# Side-chain replacements in a minibinder against a Hyphomicrobiales histidine kinase

The target was a histidine kinase from Hyphomicrobiales, possibly a single domain of it.

Target sequence: MKKALLIAMLVLAAPGLAQAKTLKFPSDAPIASIKIPDSWNPKETDTGVDATSSDDAVYLSADVAELKSMDKTVSDAIDFLKEVGVTVDPKTLKETPVEEFNGMQMTTLDWDGKDENGPVSVGLALIQTSPTKGLVVTYWGTKGDEEKHQKELVDILLSIKPIVK

Starting binder sequence: MSKYEEIFERKLEEIREVGGSPELEERLRKFFEKLKDDDDDDDFLFLFLILRILYLIFKKYFNN

Structure prediction before any mutation:
């Protein structure tokens, strides 16, 4: 066994092992969990969680919603995007079919857009976690830099699980 | 099944009025047809929520 080599590899790779945090949100009555790499510095918010990739190329937030008022939660997400300077081209909308994963239903709405630094990709994932509850996941990323985080973003979204009783 | 079709067509018309494209309508019809195969009322209710959200986005945030 090459123990000295393994020790050096473990020291160099230690940040890469066990580097994801599972967050349950909202804290007082969790309805879902999400697994986000530590390098994205995930933080709890009043309504969910947010995170930013280590190079600031991709932003993500997940916010809880009542299904009957999910349109208001989406309206708030769009207002946030406008506040941070993100605009989208409505003609570039690409929606996915409703699909099941982890016992939930999801669709995504994606656009091309821009912010003060140039072209971006913008998306919303709309998720039904139970008959009455859902999530709005908002994400945007800088075109050209976001591609190295695409697998991380997909893994984060697919890690979302409902918390039932 | 026919009751959901009337609701769906009405919501498509609303989206068209605020700037939804014929291509978007075609894709939404494909979603609806897939859900008819599933025969699950909760799937239709979620689709109609999504259509309401699309209407809101087009009407209020993209000026189409």
């Amino acid at each position: 066994m090459k123990k000295a080599l393994l020790i050096a590899m473990l020291v160099l790779a230690a940040p890469g092992l066990a580097q994801a945090k599972t967050l349950k949100f909202p804290s007082d009555a969790p309805i879902a969990s999400i697994k986000i790499p530590d390098s994205w510095n995930p933080k709890e918010t009043d309504t969910g969680v947010d995170a930013t990739s280590s190079d600031d190329a991709v932003y993500l937030s997940a916010d809880v919603a009542e299904l009957k008022s999910m349109d208001k939660t989406v309206s708030d997400a769009i207002d946030f995007l406008k506040e941070v300077g993100v605009t989208v081209d409505p003609k570039t909308l690409k929606e996915t079919p409703v699909e099941e994963f982890n016992g939930m239903q999801m669709t995504t709405l994606d656009w091309d857009g821009k912010d003060e630094n140039g072209p971006v990709s913008v998306g919303l994932a709309l998720i039904q976690t139970s008959p009455t509850k859902g999530l709005v996941v908002t994400y945007w990323g800088t075109k050209g830099d976001e591609e190295k985080h695409q697998k991380e973003l997909v893994d984060i979204l697919l890690s979302i699980k409902p918390i039932v009783k | 099944m026919s009751k959901y079709e009337e609701i769906f067509e009405r919501k498509l018309e609303e989206i068209r009025e605020v700037g939804g494209s014929p291509e978007l309508e075609e894709r939404l019809r494909k979603f609806f047809e897939k859900l008819k195969d599933d025969d699950d009322d909760d799937d239709f209710l979620f689709l109609f929520l999504i259509l309401r959200i699309l209407y809101l986005i087009f009407k209020k945030y993209f000026n189409n």

All structures and binding outcomes were computed, and none was measured.

## Round 1: I50L and R52Y

I50L and R52Y together were predicted to be unfavorable for binding. In the starting binder, Ile50 lay against target Thr107, while Arg52 formed a salt bridge with target Asp71 and a hydrogen bond to the backbone of target Lys68. Tyrosine cannot supply that positive charge, but the variant could not be placed reliably and the two effects were not separated.

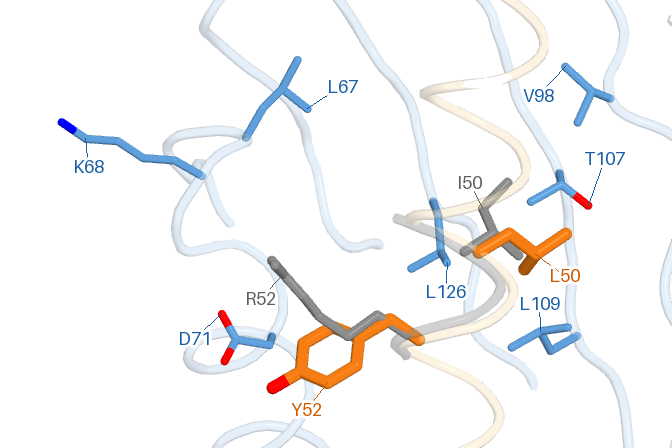
I50L and R52Y near target Lys68, Asp71 and Thr107, with old side chains gray, new ones orange and target residues blue. Only one of the repeated predictions is pictured each time, with dashes for its possible hydrogen bonds; some don't hold up in repeat predictions, and the text doesn't count them.

## Round 2: D43P, R52K and L56G

With D43P, R52K and L56G in place, the binder was predicted to fall far below the working design. Binder Asp43 had hydrogen-bonded to target Gln105, and binder Leu56 had rested on target Ser75. The new binding geometry was uncertain. Lysine kept the charge at position 52, but proline and glycine removed contacting side chains and may have destabilized the binder's third helix.

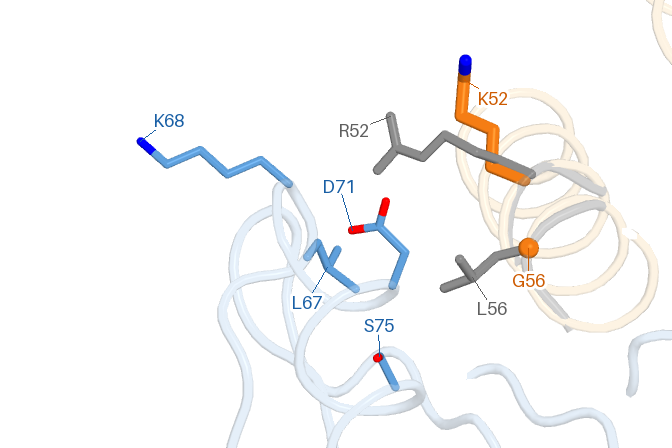
R52K and L56G, overlaid on the earlier pose, near target Lys68, Asp71 and Ser75.

## Round 3: I50S

Against the target, I50S made for a much worse binder in the prediction. No dependable arrangement of the two chains emerged. Small, polar serine probably could not fill the space that isoleucine had occupied against target Thr107.

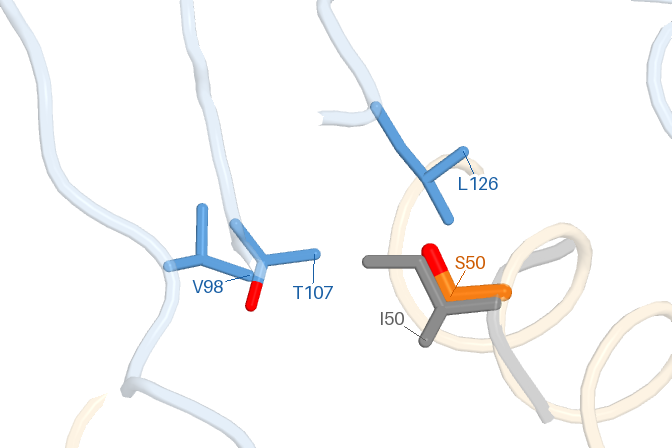
I50S, overlaid on the earlier pose, near target Val98, Thr107 and Leu126.

## Round 4: R27H and F58W

The R27H and F58W variant showed poorer predicted binding. Binder Arg27 had paired with target Glu95 and hydrogen-bonded to the backbone of target Leu93, a residue that binder Phe58 also contacted. Histidine is shorter than arginine and mostly neutral, and tryptophan is bulkier than phenylalanine. Either change could have mattered, as the new contacts were unresolved.

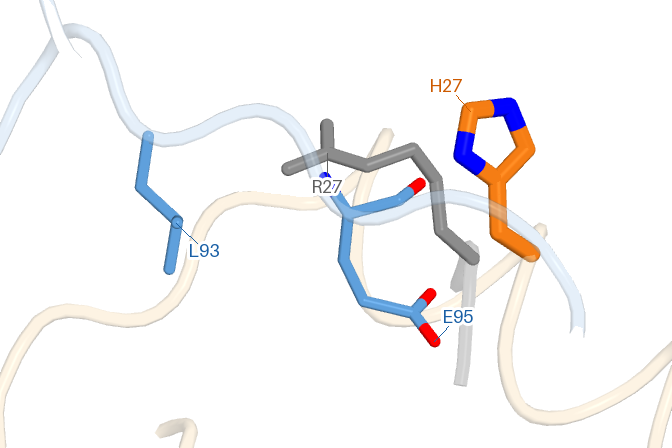
R27H beside target Leu93 and Glu95.

## Round 5: Y61P

The Y61P variant, built from the working design, was the weaker binder by computation. Binder Tyr61 had covered target Ile78 and Lys82. Proline offers little reach and lacks the backbone NH that a helix needs, which may explain the result, although the modelled complex was too uncertain to show this.

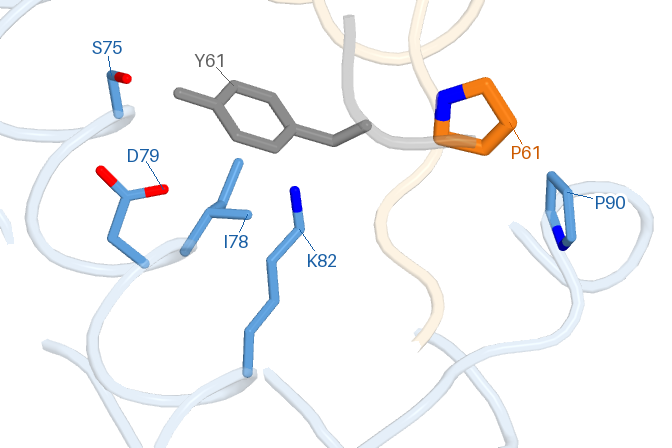
Y61P near target Ile78, Lys82 and Pro90.

## Round 6: I50S, R52A and L56F

I50S, R52A and L56F amounted to a large downgrade in predicted binding, with no well-defined pose. Alanine gave up the salt bridge to target Asp71, and phenylalanine added bulk where leucine had met target Ser75. I50S alone had already caused a large decline, so little could be inferred about the other two.

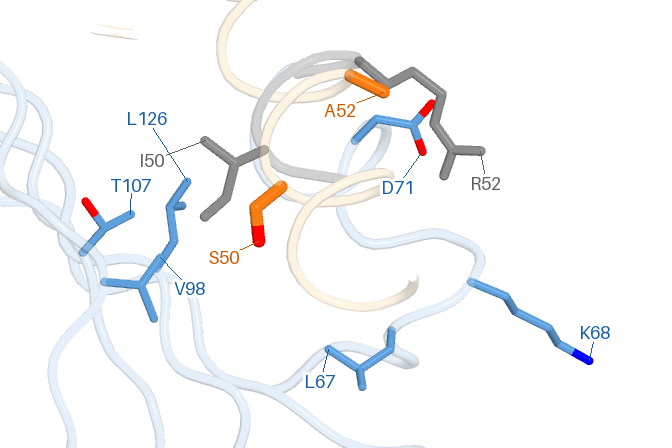
I50S and R52A, overlaid on the earlier pose, near target Lys68, Asp71 and Thr107.

## Round 7: R27N and L56K

For R27N with L56K, the computed effect on binding was unfavorable. Neutral asparagine could not reproduce the salt bridge to target Glu95, and lysine put a charge at the formerly hydrophobic contact with target Ser75. The binder's position was poorly determined, leaving each contribution unknown.

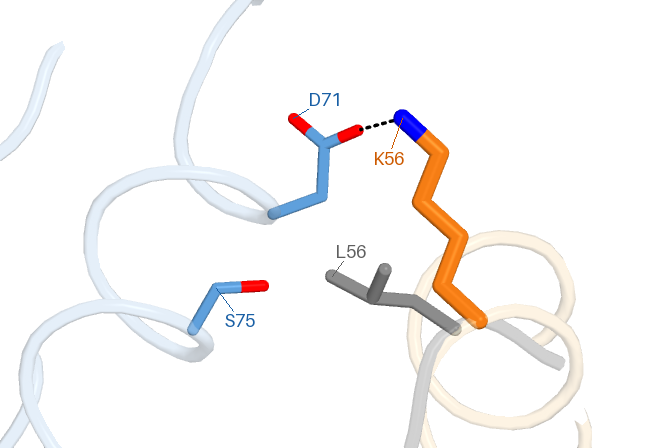
L56K beside target Asp71 and Ser75.

## Round 8: R27G, R52S and L56F

Carrying R27G, R52S and L56F, the binder was expected to underperform the working design. Both arginines that had paired with target Glu95 and Asp71 were gone, and a ring replaced the leucine at target Ser75. The lost charge pairs were a plausible cause, though no trustworthy pose was available to check this.

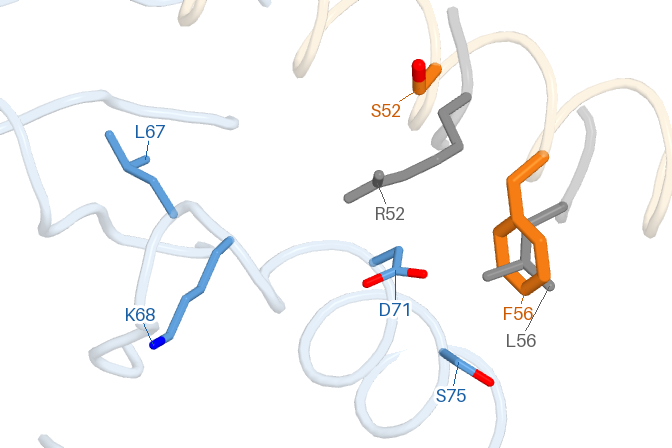
R52S and L56F near target Lys68, Asp71 and Ser75.

## Round 9: I53N

I53N made for a far worse binder in the model. Binder Ile53 had nestled among target Met70, Asp71, Val74 and Leu126. The variant could not be positioned with confidence, probably because this largely hydrophobic site offered a polar amide little in return for shedding its water.

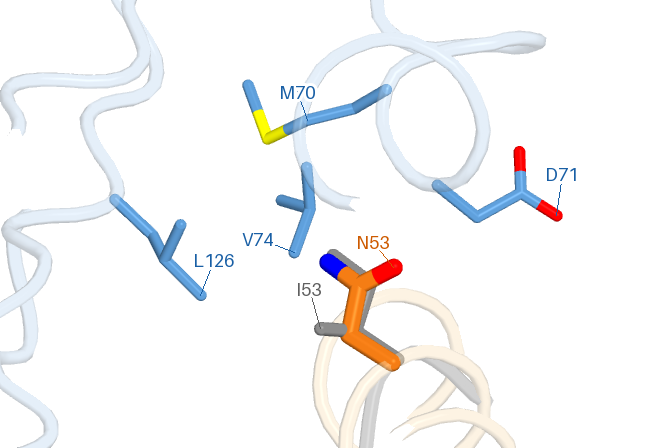
I53N, overlaid on the earlier pose, among target Met70, Asp71, Val74 and Leu126.

## Round 10: L56M

The L56M variant showed better predicted binding. Leucine had packed against target Ser75, whereas methionine also reached target Asp71 and Val74. Its longer, unbranched side chain apparently followed the surface of the target helix more closely. L56M was carried into the working design.

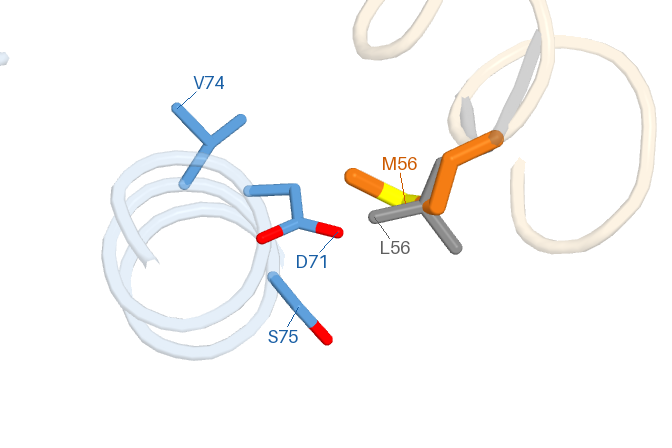
L56M against target Asp71, Val74 and Ser75.

## Round 11: L28V and D43R

Introducing L28V and D43R into the working design gave a much weaker predicted binder. Binder Leu28 had only grazed target Glu95, and binder Asp43 had hydrogen-bonded to target Gln105. Valine is less suited to helices and arginine reversed a charge, but the modest old contacts and an unreliable new pose left the size of the decline unexplained.

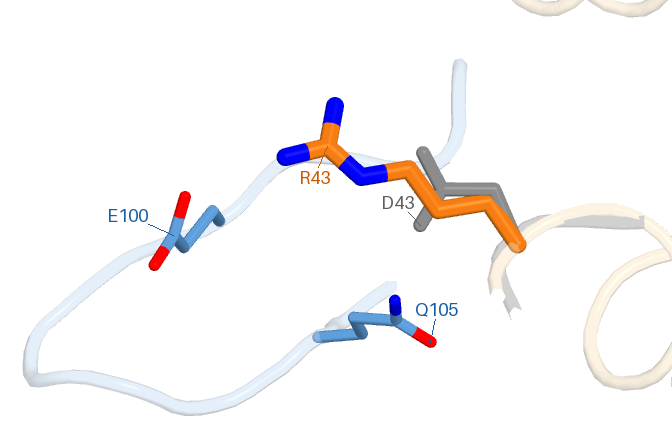
D43R, overlaid on the earlier pose, near target Glu100 and Gln105.

## Round 12: L24F, L28F and M56H

L24F, L28F and M56H were a severe downgrade to modelled binding. The two binder leucines had sat by target Leu93 and Glu95, and binder Met56 had spanned target Asp71, Val74 and Ser75. Three rigid rings may have fitted these spaces poorly, but their placement remained unclear.

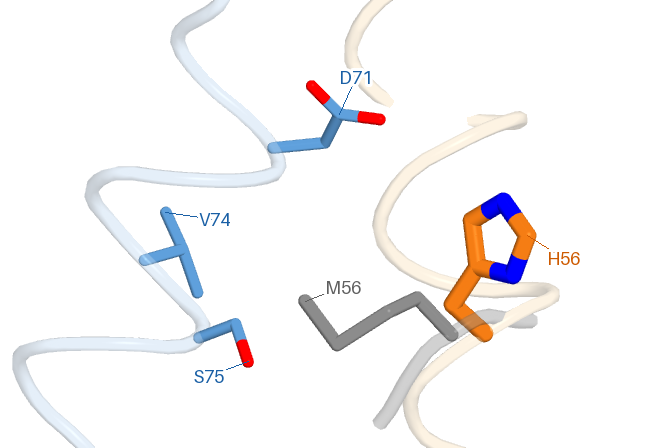
M56H near target Asp71, Val74 and Ser75.

## Round 13: K34Q, D42I and F46S

K34Q, D42I and F46S were computed to be strongly unfavorable, and the complex was ill defined. Binder Lys34 and Asp42 had made only marginal contacts, whereas binder Phe46 had covered target Val98, Gln105, Met106, Leu126, Ile127 and Gln128. Losing that ring from the target's strands was the likeliest cause, although F46S was not tested alone.

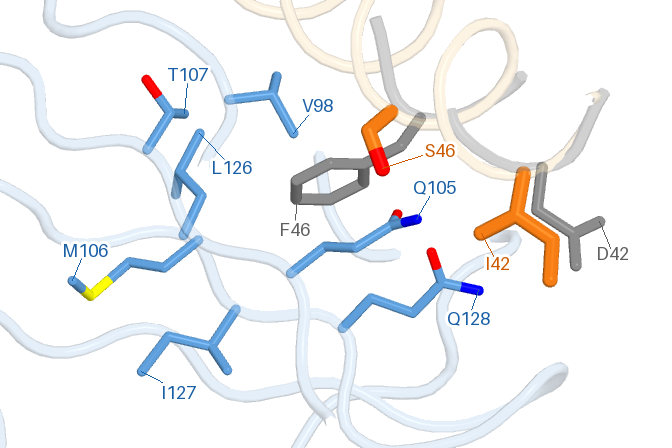
F46S and D42I, overlaid on the earlier pose, near target Gln105, Leu126 and Gln128.

## Round 14: R27E and F31L

With R27E and F31L, the binder was predicted to trail the working design by a wide margin. Glutamate replaced the positive partner of target Glu95 with a like charge, and leucine removed a ring that had lain along target Glu95, Thr96 and Pro97. Repulsion and reduced packing were both possible, but no credible pose distinguished them.

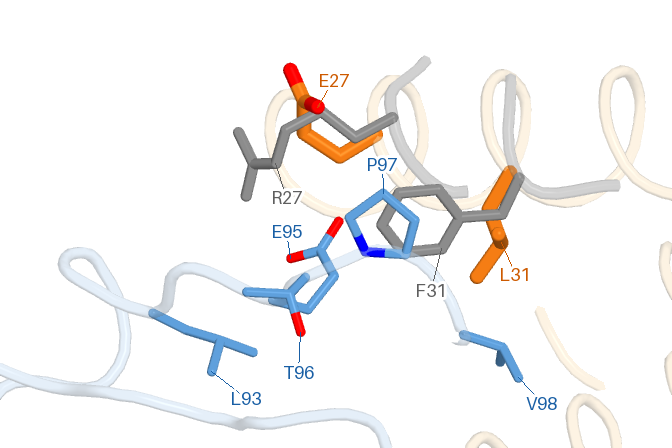
F31L and R27E near target Leu93, Glu95 and Pro97.

## Round 15: F31W, D42L and Y61L

F31W, D42L and Y61L made for a better predicted binder. Binder Trp31 kept target Pro97 and exchanged target Glu95 and Thr96 for Val98 and Thr107. Binder Leu42, like the aspartate before it, only brushed target Gln105. Binder Leu61 settled on target Val88 and Pro90, giving up the tyrosine's contacts with target Ile78 and Lys82 and its hydrogen bond to target Ser75.

Elsewhere, binder Ile50 gained target Leu126 and binder Lys60 gained target Ile78. Binder Arg27 lost its backbone hydrogen bond, and binder Phe46 lost target Met106 and Leu126. The new hydrophobic packing may have outweighed these losses, though no single replacement could be credited. All three were kept.

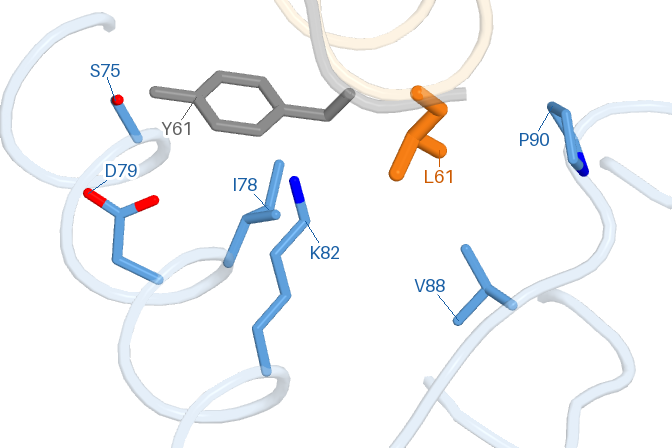
Y61L near target Ser75, Ile78, Val88 and Pro90.

## Round 16: R52E, I57E and N64H

The R52E, I57E and N64H variant showed far poorer computed binding and no settled orientation. Binder Glu52 brought a negative charge to the site facing target Asp71, and binder Glu57 put another where isoleucine had met target Val74, Ile78 and Trp111. Repulsion and charge burial were more likely causes than the change at binder Asn64, which had scarcely reached target Lys82.

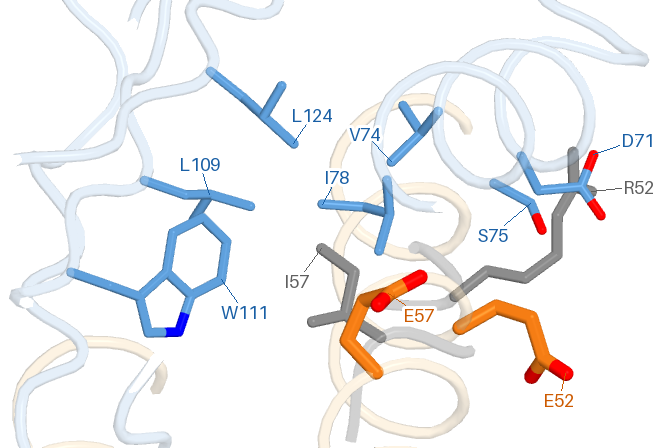
I57E and R52E near target Asp71, Val74, Ile78 and Trp111.

## Round 17: L24D and L49F

Built from the working design, the L24D and L49F variant was predicted to be much the weaker binder. Binder Leu24 had packed against target Leu93, but aspartate instead placed a like charge near target Glu95. Binder Phe49 kept the leucine's contacts with target Leu67 and Met70, while binder Phe46 lost target Gln128. Repulsion was the clearest candidate, although a cost from the larger ring could not be excluded.

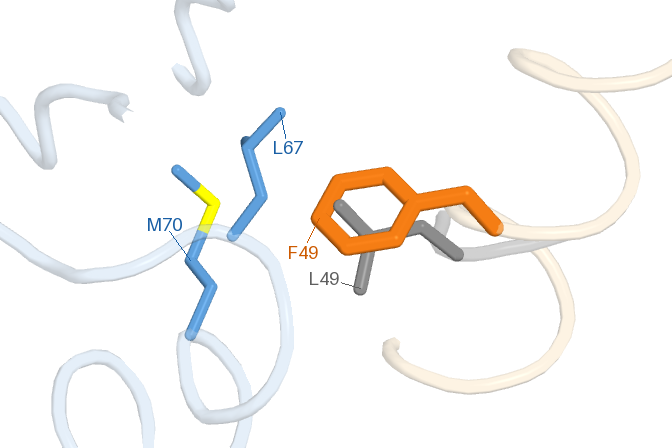
L49F against target Leu67 and Met70.

## Round 18: L24T and F62Y

L24T with F62Y was an upgrade to predicted binding. Binder Thr24 contacted target Glu95 in place of Leu93, without bringing a negative charge. Binder Tyr62 kept the phenylalanine's contact with target Pro90 but not with Lys91.

Binder Arg27 regained its hydrogen bond to the backbone of target Leu93 and also reached target Lys94. Binder Phe46 recovered target Met106 but lost Val98, and binder Leu49 lost target Leu67. The restored hydrogen bond may have helped, though the two replacements were not tested separately. Both were retained.

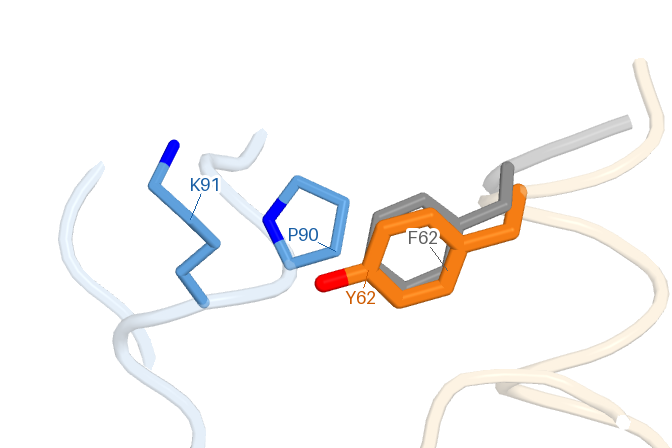
F62Y near target Pro90 and Lys91.

## Final design

The best design combined L24T, F31W, D42L, L56M, Y61L and F62Y. Its interface was modelled with confidence, and its predicted binding was far better than that of the starting design.

Final binder sequence: MSKYEEIFERKLEEIREVGGSPETEERLRKWFEKLKDDDDDLDFLFLFLILRILYMIFKKLYNN

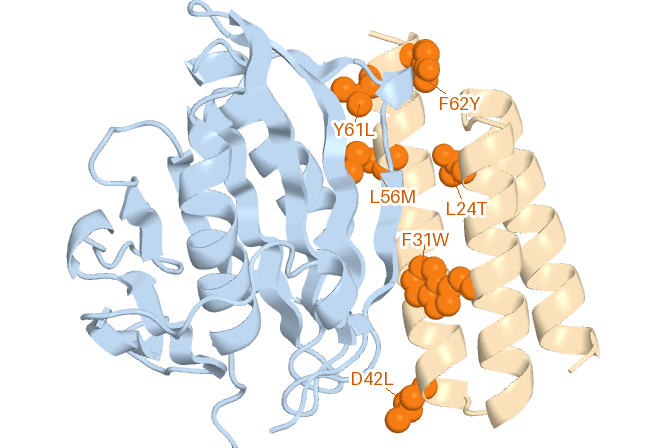
The final complex, with the target pale blue, the binder pale orange and side chains that differ from the start as orange spheres.

## What the predictions favor

The predictions favored a hydrophobic face on the binder's third helix. Single replacements supported isoleucine over small polar residues at binder positions 50 and 53, facing target Thr107, Leu126, Met70 and Val74, and methionine over leucine at position 56. Evidence elsewhere came from contacts and combined replacements. It pointed to an aromatic ring at binder position 46 over the target's strands, tryptophan at 31 against target Pro97 and Thr107, and aliphatic residues at 57 and 61 around target Trp111.

Positive charges complemented this packing, with binder Arg27, Arg52 and Lys60 pairing with target Glu95, Asp71 and Asp79, respectively. The predictions argued for keeping both arginines and for avoiding acidic residues at binder positions 24, 27, 52 and 57, polar residues in the hydrophobic center, and proline in the third helix.